# Designing a nanobody against ClpS

The target is the ATP-dependent Clp protease adaptor ClpS from Bacteroidota: MSSTTPLKQRKAKTIAAIPFYLMVYNDDINTFDYVIKTLMEVCGHELPQATQCTYLIHYKGSCSVKEGAYHELLPIKELLFSKGLCAGLST

The starting nanobody is: QVQLQESGGGLVQAGGSLRLSCAASGHTFSIIANGWFRQAPGKEREFVGAIRVRDGRTSYADSVKDRFTISRDNAKNTVYLEMNNLKPEDTAVYYCAADVYIRGGRRGPHTPNYWGQGTQVTVSS

Backbone model:
């Protein structure tokens, strides 16, 4: 079921979708600046969000960088991984 | 580290039913999610549905909602796609996917995505 308008005219959240969390995990390779830049480019973070997530990744070991449906997050996860970040889905 | 094998495809008349299986082998205890996708000739691969292993919750593409059901036998590490009221537009190669948590290694934790080789479903009128 879509919203009150036809689906092809808007970006709509799938009503029955189960949420997943896109995680980035700490690694021993990537610099803070690289992680910040990558989160902004791939996940659409603004600088403050990307910076806060990068701190959490380093200090706490991981951060949820995006929430969404399985099929929406899969390509983003693969792109993060291809850019050298440790990315995964979590529930 | 995980291998997936789809089975159960074939030729079926419109209105019929078919059950696909996807058996996982290897490091299967770390699978966190399974997905089903399909690709018709000349079209991009499209999402069909997914199941979250932790709690068995499912979601589906609008085009198959209420006709398709995903289930999982955790003991057998096998995910199923039960397809009912099949239509010619359901004709496609169906692929299963698994997302596997890998704790360590050189690059740290991540969840790589593994795919089966696909099984053909053909729906004739």

The site on the target spans a helical face (Y70, H71, L74, K77, F81), strand residues (F20, Y25, A87 to L89) and loop residues such as I18, C86 and T91. Numbering runs sequentially along each chain, without an antibody scheme.

All structures and binding outcomes here are computed, not measured. Each trial edits the template, meaning the best design so far. Edited positions belong to the nanobody, and target residues are marked as such.

## Trial 1

What does I32T+G35A+Y101R do to the starting design?

Prediction: It weakens binding greatly. In the template, I32 rests against target L89, while G35 and Y101 graze target Y70 and Y25. Threonine offers leucine less nonpolar surface, which may matter, but the variant has no reliable pose from which to read new contacts.

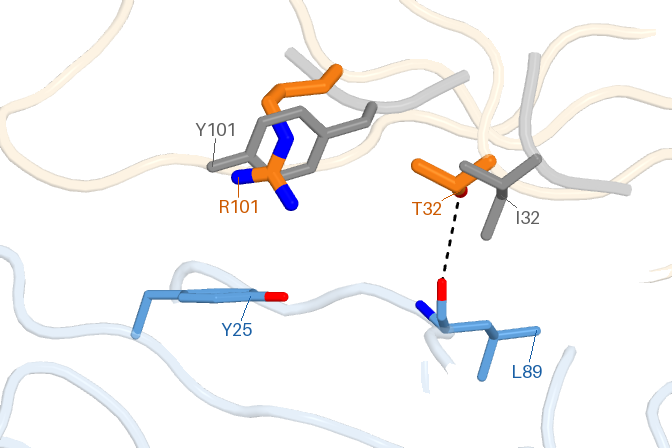
I32T and Y101R near target Y25 and L89, with old side chains gray, new ones orange and target residues blue. The close-ups each come from a single predicted structure, whose polar contacts are dashed; only those that persist from model to model count as bonds in the text.

## Trial 2

How does T58A+G104S fare?

Prediction: It strengthens binding and becomes the template. In CDR2, T58 brushes target A16 and I18, whereas alanine brushes only I18. Position 104 in CDR3 makes no lasting contact before or after. Nearby, the binder's R107 trades packing on target F81 for C86. These small shifts do not clearly explain the gain.

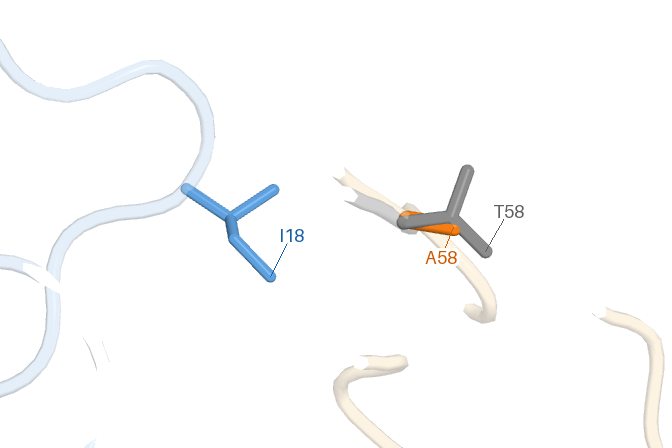
T58A beside target I18.

## Trial 3

Does G35K+H110N help or hurt?

Prediction: The pair is very harmful, leaving no dependable pose. G35 lies near target Y70, perhaps with too little room for a long, charged lysine. Asparagine also removes the H110 ring that skims target F81 and A87.

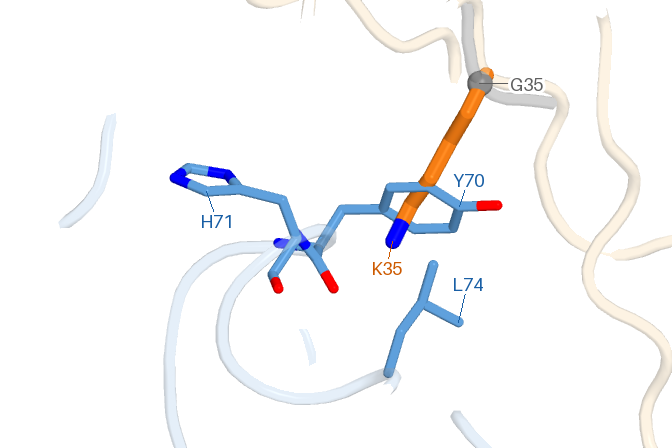
G35K overlaid on the template's pose, near target Y70, H71 and L74.

## Trial 4

What follows from A50I+D99E+T111F?

Prediction: Binding weakens sharply, and the pose becomes uncertain. A50 and D99 both sit against target Y70; D99 also hydrogen-bonds to it and forms a salt bridge with target K77. T111 lies on target G88, hydrogen-bonding with K77 and the backbone of A87 and L89. All three replacements are larger and may crowd this close fit.

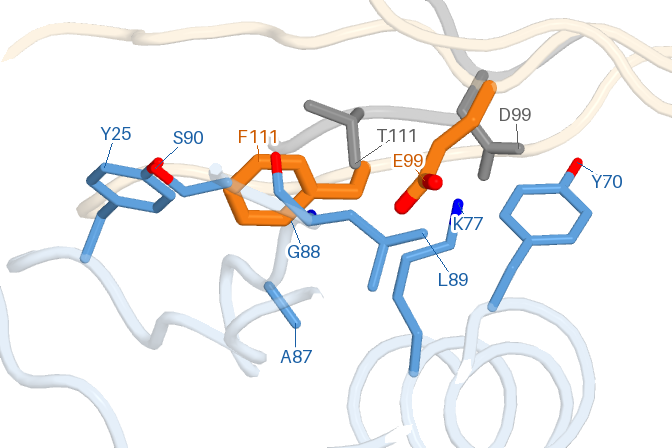
T111F and D99E overlaid on the template's pose, near target Y70, K77 and A87 to S90.

## Trial 5

How does the template respond to G35R+R57H+R106K?

Prediction: It binds far more weakly, with no settled placement. R57 only grazes target A17 and I18, and R106 has no regular partner. Suspicion therefore falls on the bulky arginine near target Y70, though that edit is not isolated.

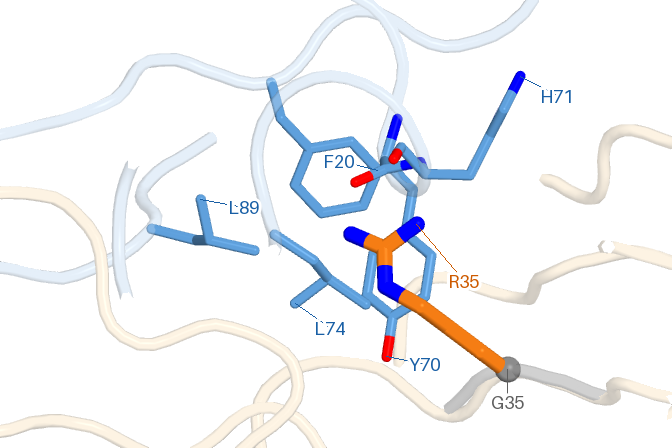
G35R overlaid on the template's pose, near target F20, Y70 and L89.

## Trial 6

What about A97S+D99N+R107L?

Prediction: These edits do great harm, and no trustworthy complex emerges. Asparagine lacks the charge that pairs D99 with target K77. R107 lies against target I29, G84 and C86, giving the G84 backbone a hydrogen bond that a leucine side chain cannot. Either loss could outweigh the change at A97, which just reaches target Y70.

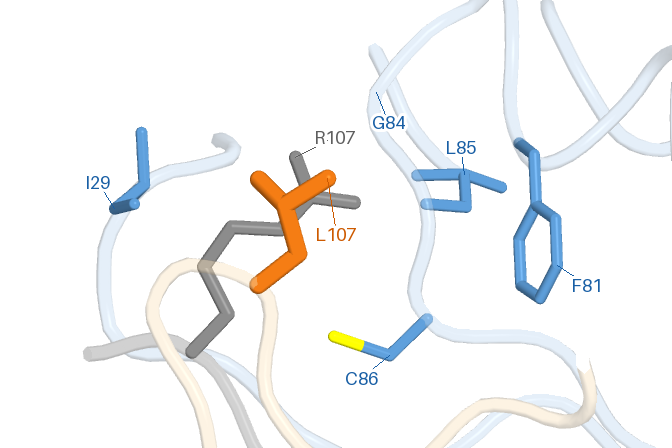
R107L overlaid on the template's pose, near target I29, G84 and C86.

## Trial 7

Where does A58L+T111Y lead?

Prediction: To much weaker binding and an unresolved pose. A58 is peripheral, near target I18, but T111 nestles against the target's A87 to L89 strand. Tyrosine keeps a hydroxyl, yet carries it on a ring probably too long for threonine's place.

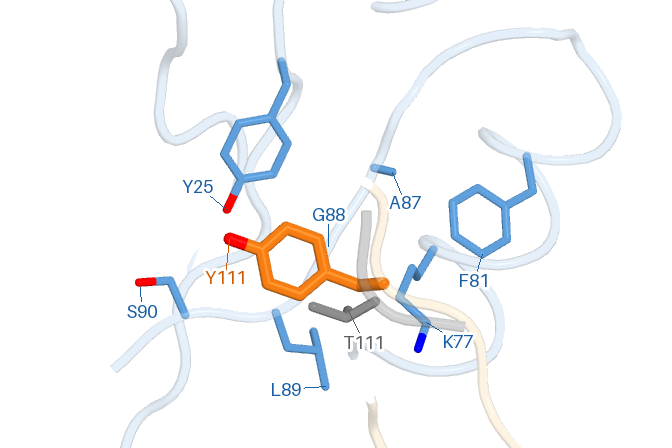
T111Y overlaid on the template's pose, near target K77, F81 and A87 to S90.

## Trial 8

What is the effect of A50G+Y101S+P109V?

Prediction: Binding suffers badly, and the model cannot place the variant reliably. Glycine removes the methyl touching target Y70, while the other edits replace rings near target Y25. Losing P109, which presses on that tyrosine, may also loosen CDR3.

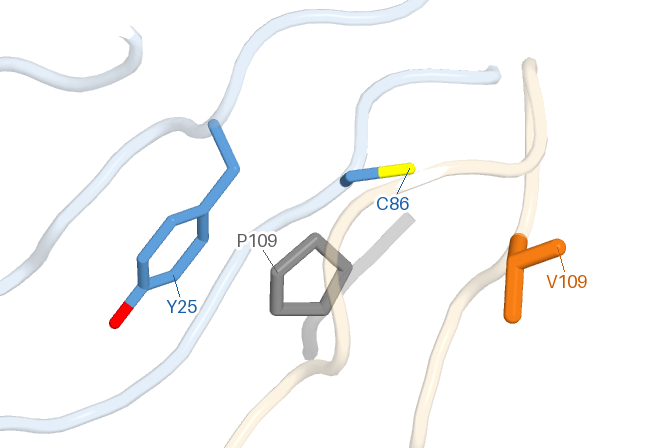
P109V overlaid on the template's pose, near target Y25 and C86.

## Trial 9

Is D99V+R106L+N113Y an improvement?

Prediction: No, it is highly harmful and yields no credible pose. Valine cannot reproduce the polar bonds of D99 to target Y70 and K77. Tyrosine adds bulk where N113 already meets target L74. R106, with no stable contact, seems a less likely cause.

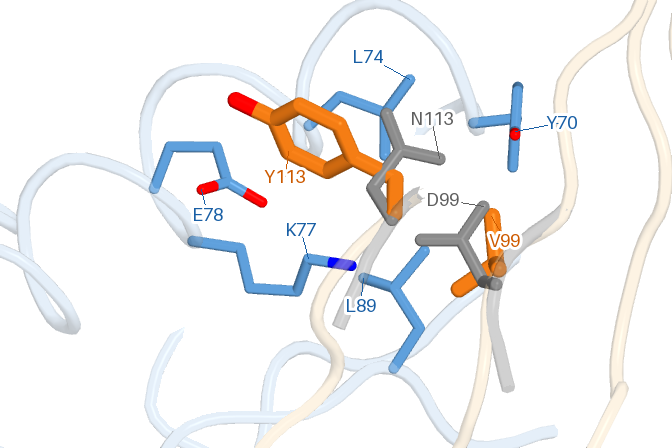
N113Y and D99V overlaid on the template's pose, near target Y70, L74 and K77.

## Trial 10

How does R57M+T111L+N113L perform?

Prediction: It weakens binding severely, leaving the pose in doubt. Nonpolar side chains might seem suited to target I18 and L74, near positions 57 and 113. However, leucine at 111 lacks the hydroxyl that can bond to the target's L89 backbone, and its bulk may disturb the neighboring backbone pairing.

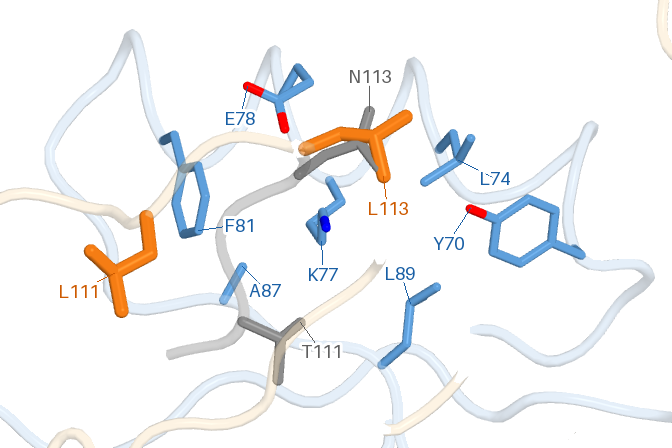
T111L and N113L overlaid on the template's pose, near target L74, K77 and L89.

## Trial 11

What happens with A33V+H110Y+P112I?

Prediction: Binding strengthens greatly, and this becomes the template. V33 keeps alanine's partners, target F20 and Y70. H110 only skimmed target F81 and A87, whereas Y110 packs against F81 and C86. I112 also settles on F81, replacing a proline that grazed target K77. Covering this phenylalanine with nonpolar surface plausibly helps, though no single edit can be credited.

Elsewhere, T111 adds a hydrogen bond to target K77, and N113 takes over from D99 in bonding to target Y70. D99 now packs on target L89 in place of I32, and A50 eases off target Y70.

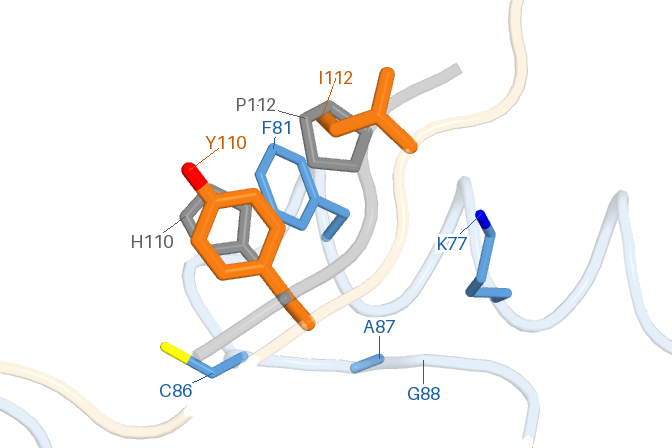
H110Y and P112I near target K77, F81 and C86.

## Trial 12

What comes of V33M+S59H+G108I?

Prediction: The combination is very harmful, with no convincing pose. V33 fits against target F20 and Y70, S59 against target A17 and I18, and G108 lightly meets target Y25, N26 and C86. Each replacement is larger, so crowding is plausible.

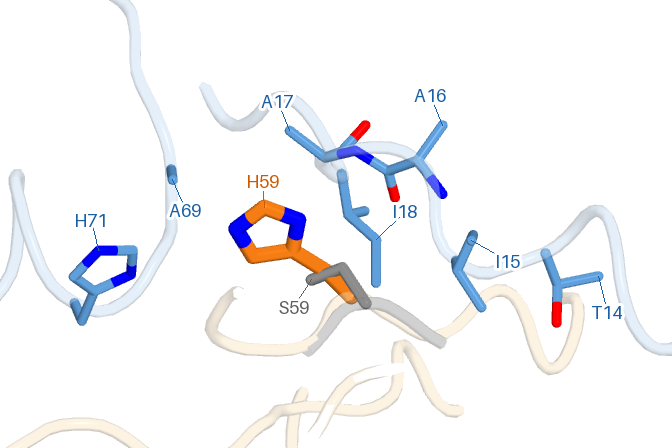
S59H overlaid on the template's pose, near target A17, I18 and H71.

## Trial 13

Does G35Y+R57Q+T111Y change anything?

Prediction: Yes, binding drops steeply and the placement is unreliable. R57 has little contact with target I18 to lose. More likely, the new rings fit poorly beside target Y70 or G88, where small residues sit in the template.

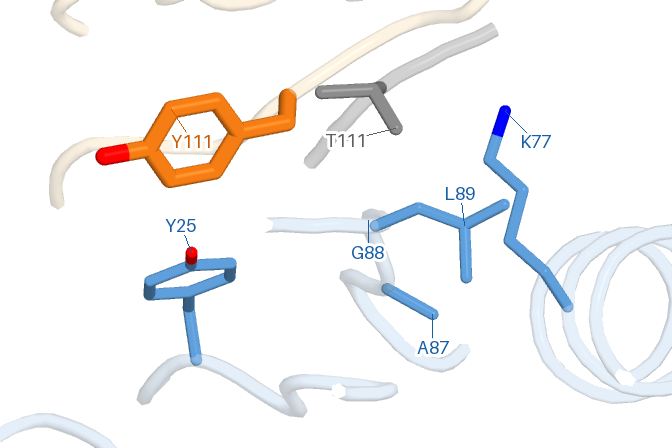
T111Y near target Y25, K77 and A87 to L89.

## Trial 14

Which way does V33L+A58P+Y110L move binding?

Prediction: It weakens it considerably, and no firm pose remains. Leucine may match neither valine's compact fit against target F20 and Y70 nor tyrosine's flat surface against target F81 and C86. Proline could also strain CDR2 near target I15 and I18.

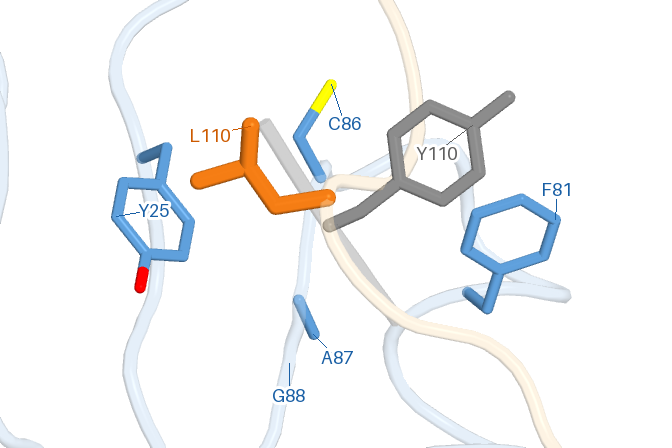
Y110L overlaid on the template's pose, near target F81 and C86.

## Trial 15

How about R52K+G108E+Y110E?

Prediction: The set does serious harm, leaving the complex ill-defined. R52 lies across target I18, F20 and T91 and hydrogen-bonds to the P19 backbone. Lysine keeps its charge but lacks its flat guanidinium group. The glutamates put charge near target C86 and remove the ring covering F81, which may also be costly.

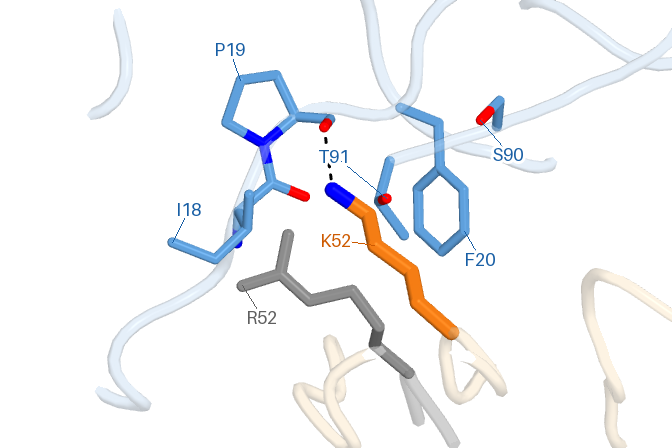
R52K near target I18, P19, F20 and T91.

## Trial 16

What does A50Y+T111L bring?

Prediction: Far weaker binding, without a secure pose. A50 now only brushes target I18 and Y70, but that need not mean a tyrosine fits. Leucine again removes the T111 hydroxyl from beside target K77 and L89.

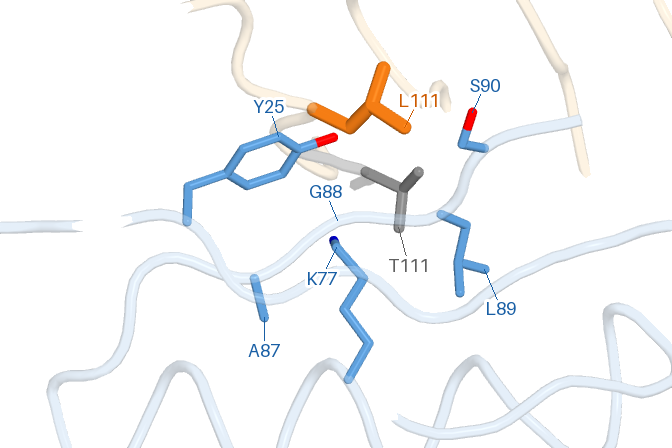
T111L near target K77 and A87 to S90.

## Trial 17

What is the result of G35R+R106Y+Y110L?

Prediction: It is strongly harmful, and the binder's position is unclear. R106 has no consistent contact to lose. Arginine may crowd target Y70, and leucine may cover target F81 and C86 less well than tyrosine.

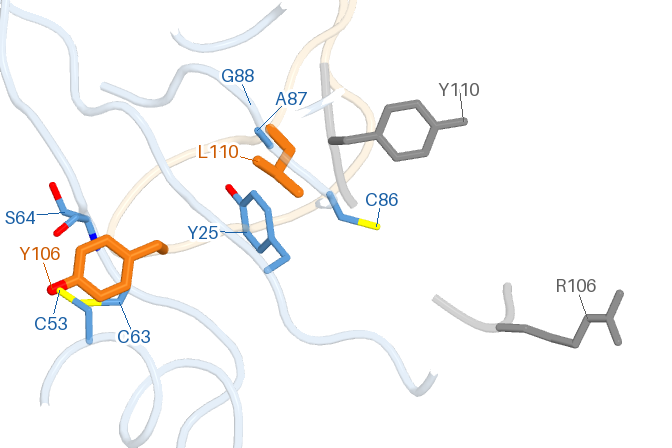
Y110L and R106Y overlaid on the template's pose, near target Y25, C63 and C86.

## Trial 18

How does P109S+T111D+N113D turn out?

Prediction: Binding weakens markedly, with no dependable structure. Serine removes the proline lying on target Y25. Aspartates might attract target K77, but they normally cannot donate side-chain hydrogen bonds as T111 and N113 can to target L89 and Y70. Burying their charge may cost more still.

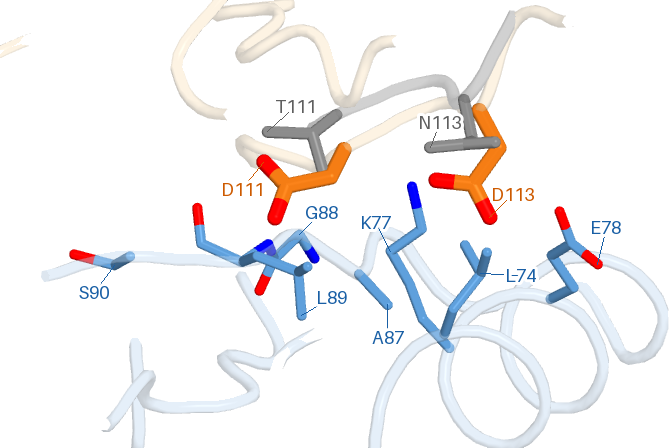
T111D and N113D overlaid on the template's pose, near target L74, K77 and L89.

## The resulting design

The best design overall carries A33V+T58A+G104S+H110Y+P112I, from trials 2 and 11. It has a confidently modelled interface and is predicted to bind much more strongly than the start.

Its sequence is: QVQLQESGGGLVQAGGSLRLSCAASGHTFSIIVNGWFRQAPGKEREFVGAIRVRDGRASYADSVKDRFTISRDNAKNTVYLEMNNLKPEDTAVYYCAADVYIRSGRRGPYTINYWGQGTQVTVSS

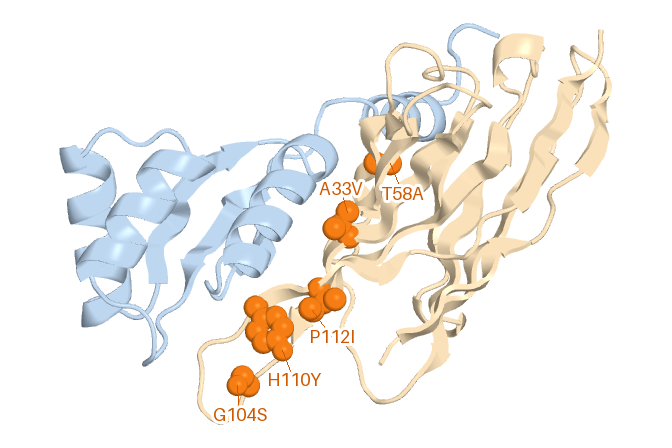
The final complex, with the target pale blue, the binder pale orange and side chains that differ from the start as orange spheres.

## What the target wants

Because edits came in groups, preferences at single positions are inferences. In CDR3, the predictions favor a small hydroxyl-bearing T111 against the target's A87 to L89 strand, flanked by aromatic Y110 and nonpolar I112 on target F81. They also favor keeping acidic D99 opposite target K77, neutral polar N113 by target Y70 and L74, and rigid P109 on target Y25.

Elsewhere, they favor compact V33 against target F20 and Y70, and R52 reaching the target's P19 backbone. Framework residues F37, F47 and W115, never edited, supply aromatic packing on the target's helix.

The changes to avoid, on these predictions, are enlarging G35, resizing A50, lengthening V33, and replacing T111, D99 or Y110. Every variant containing one of them is predicted to bind far more weakly than its template.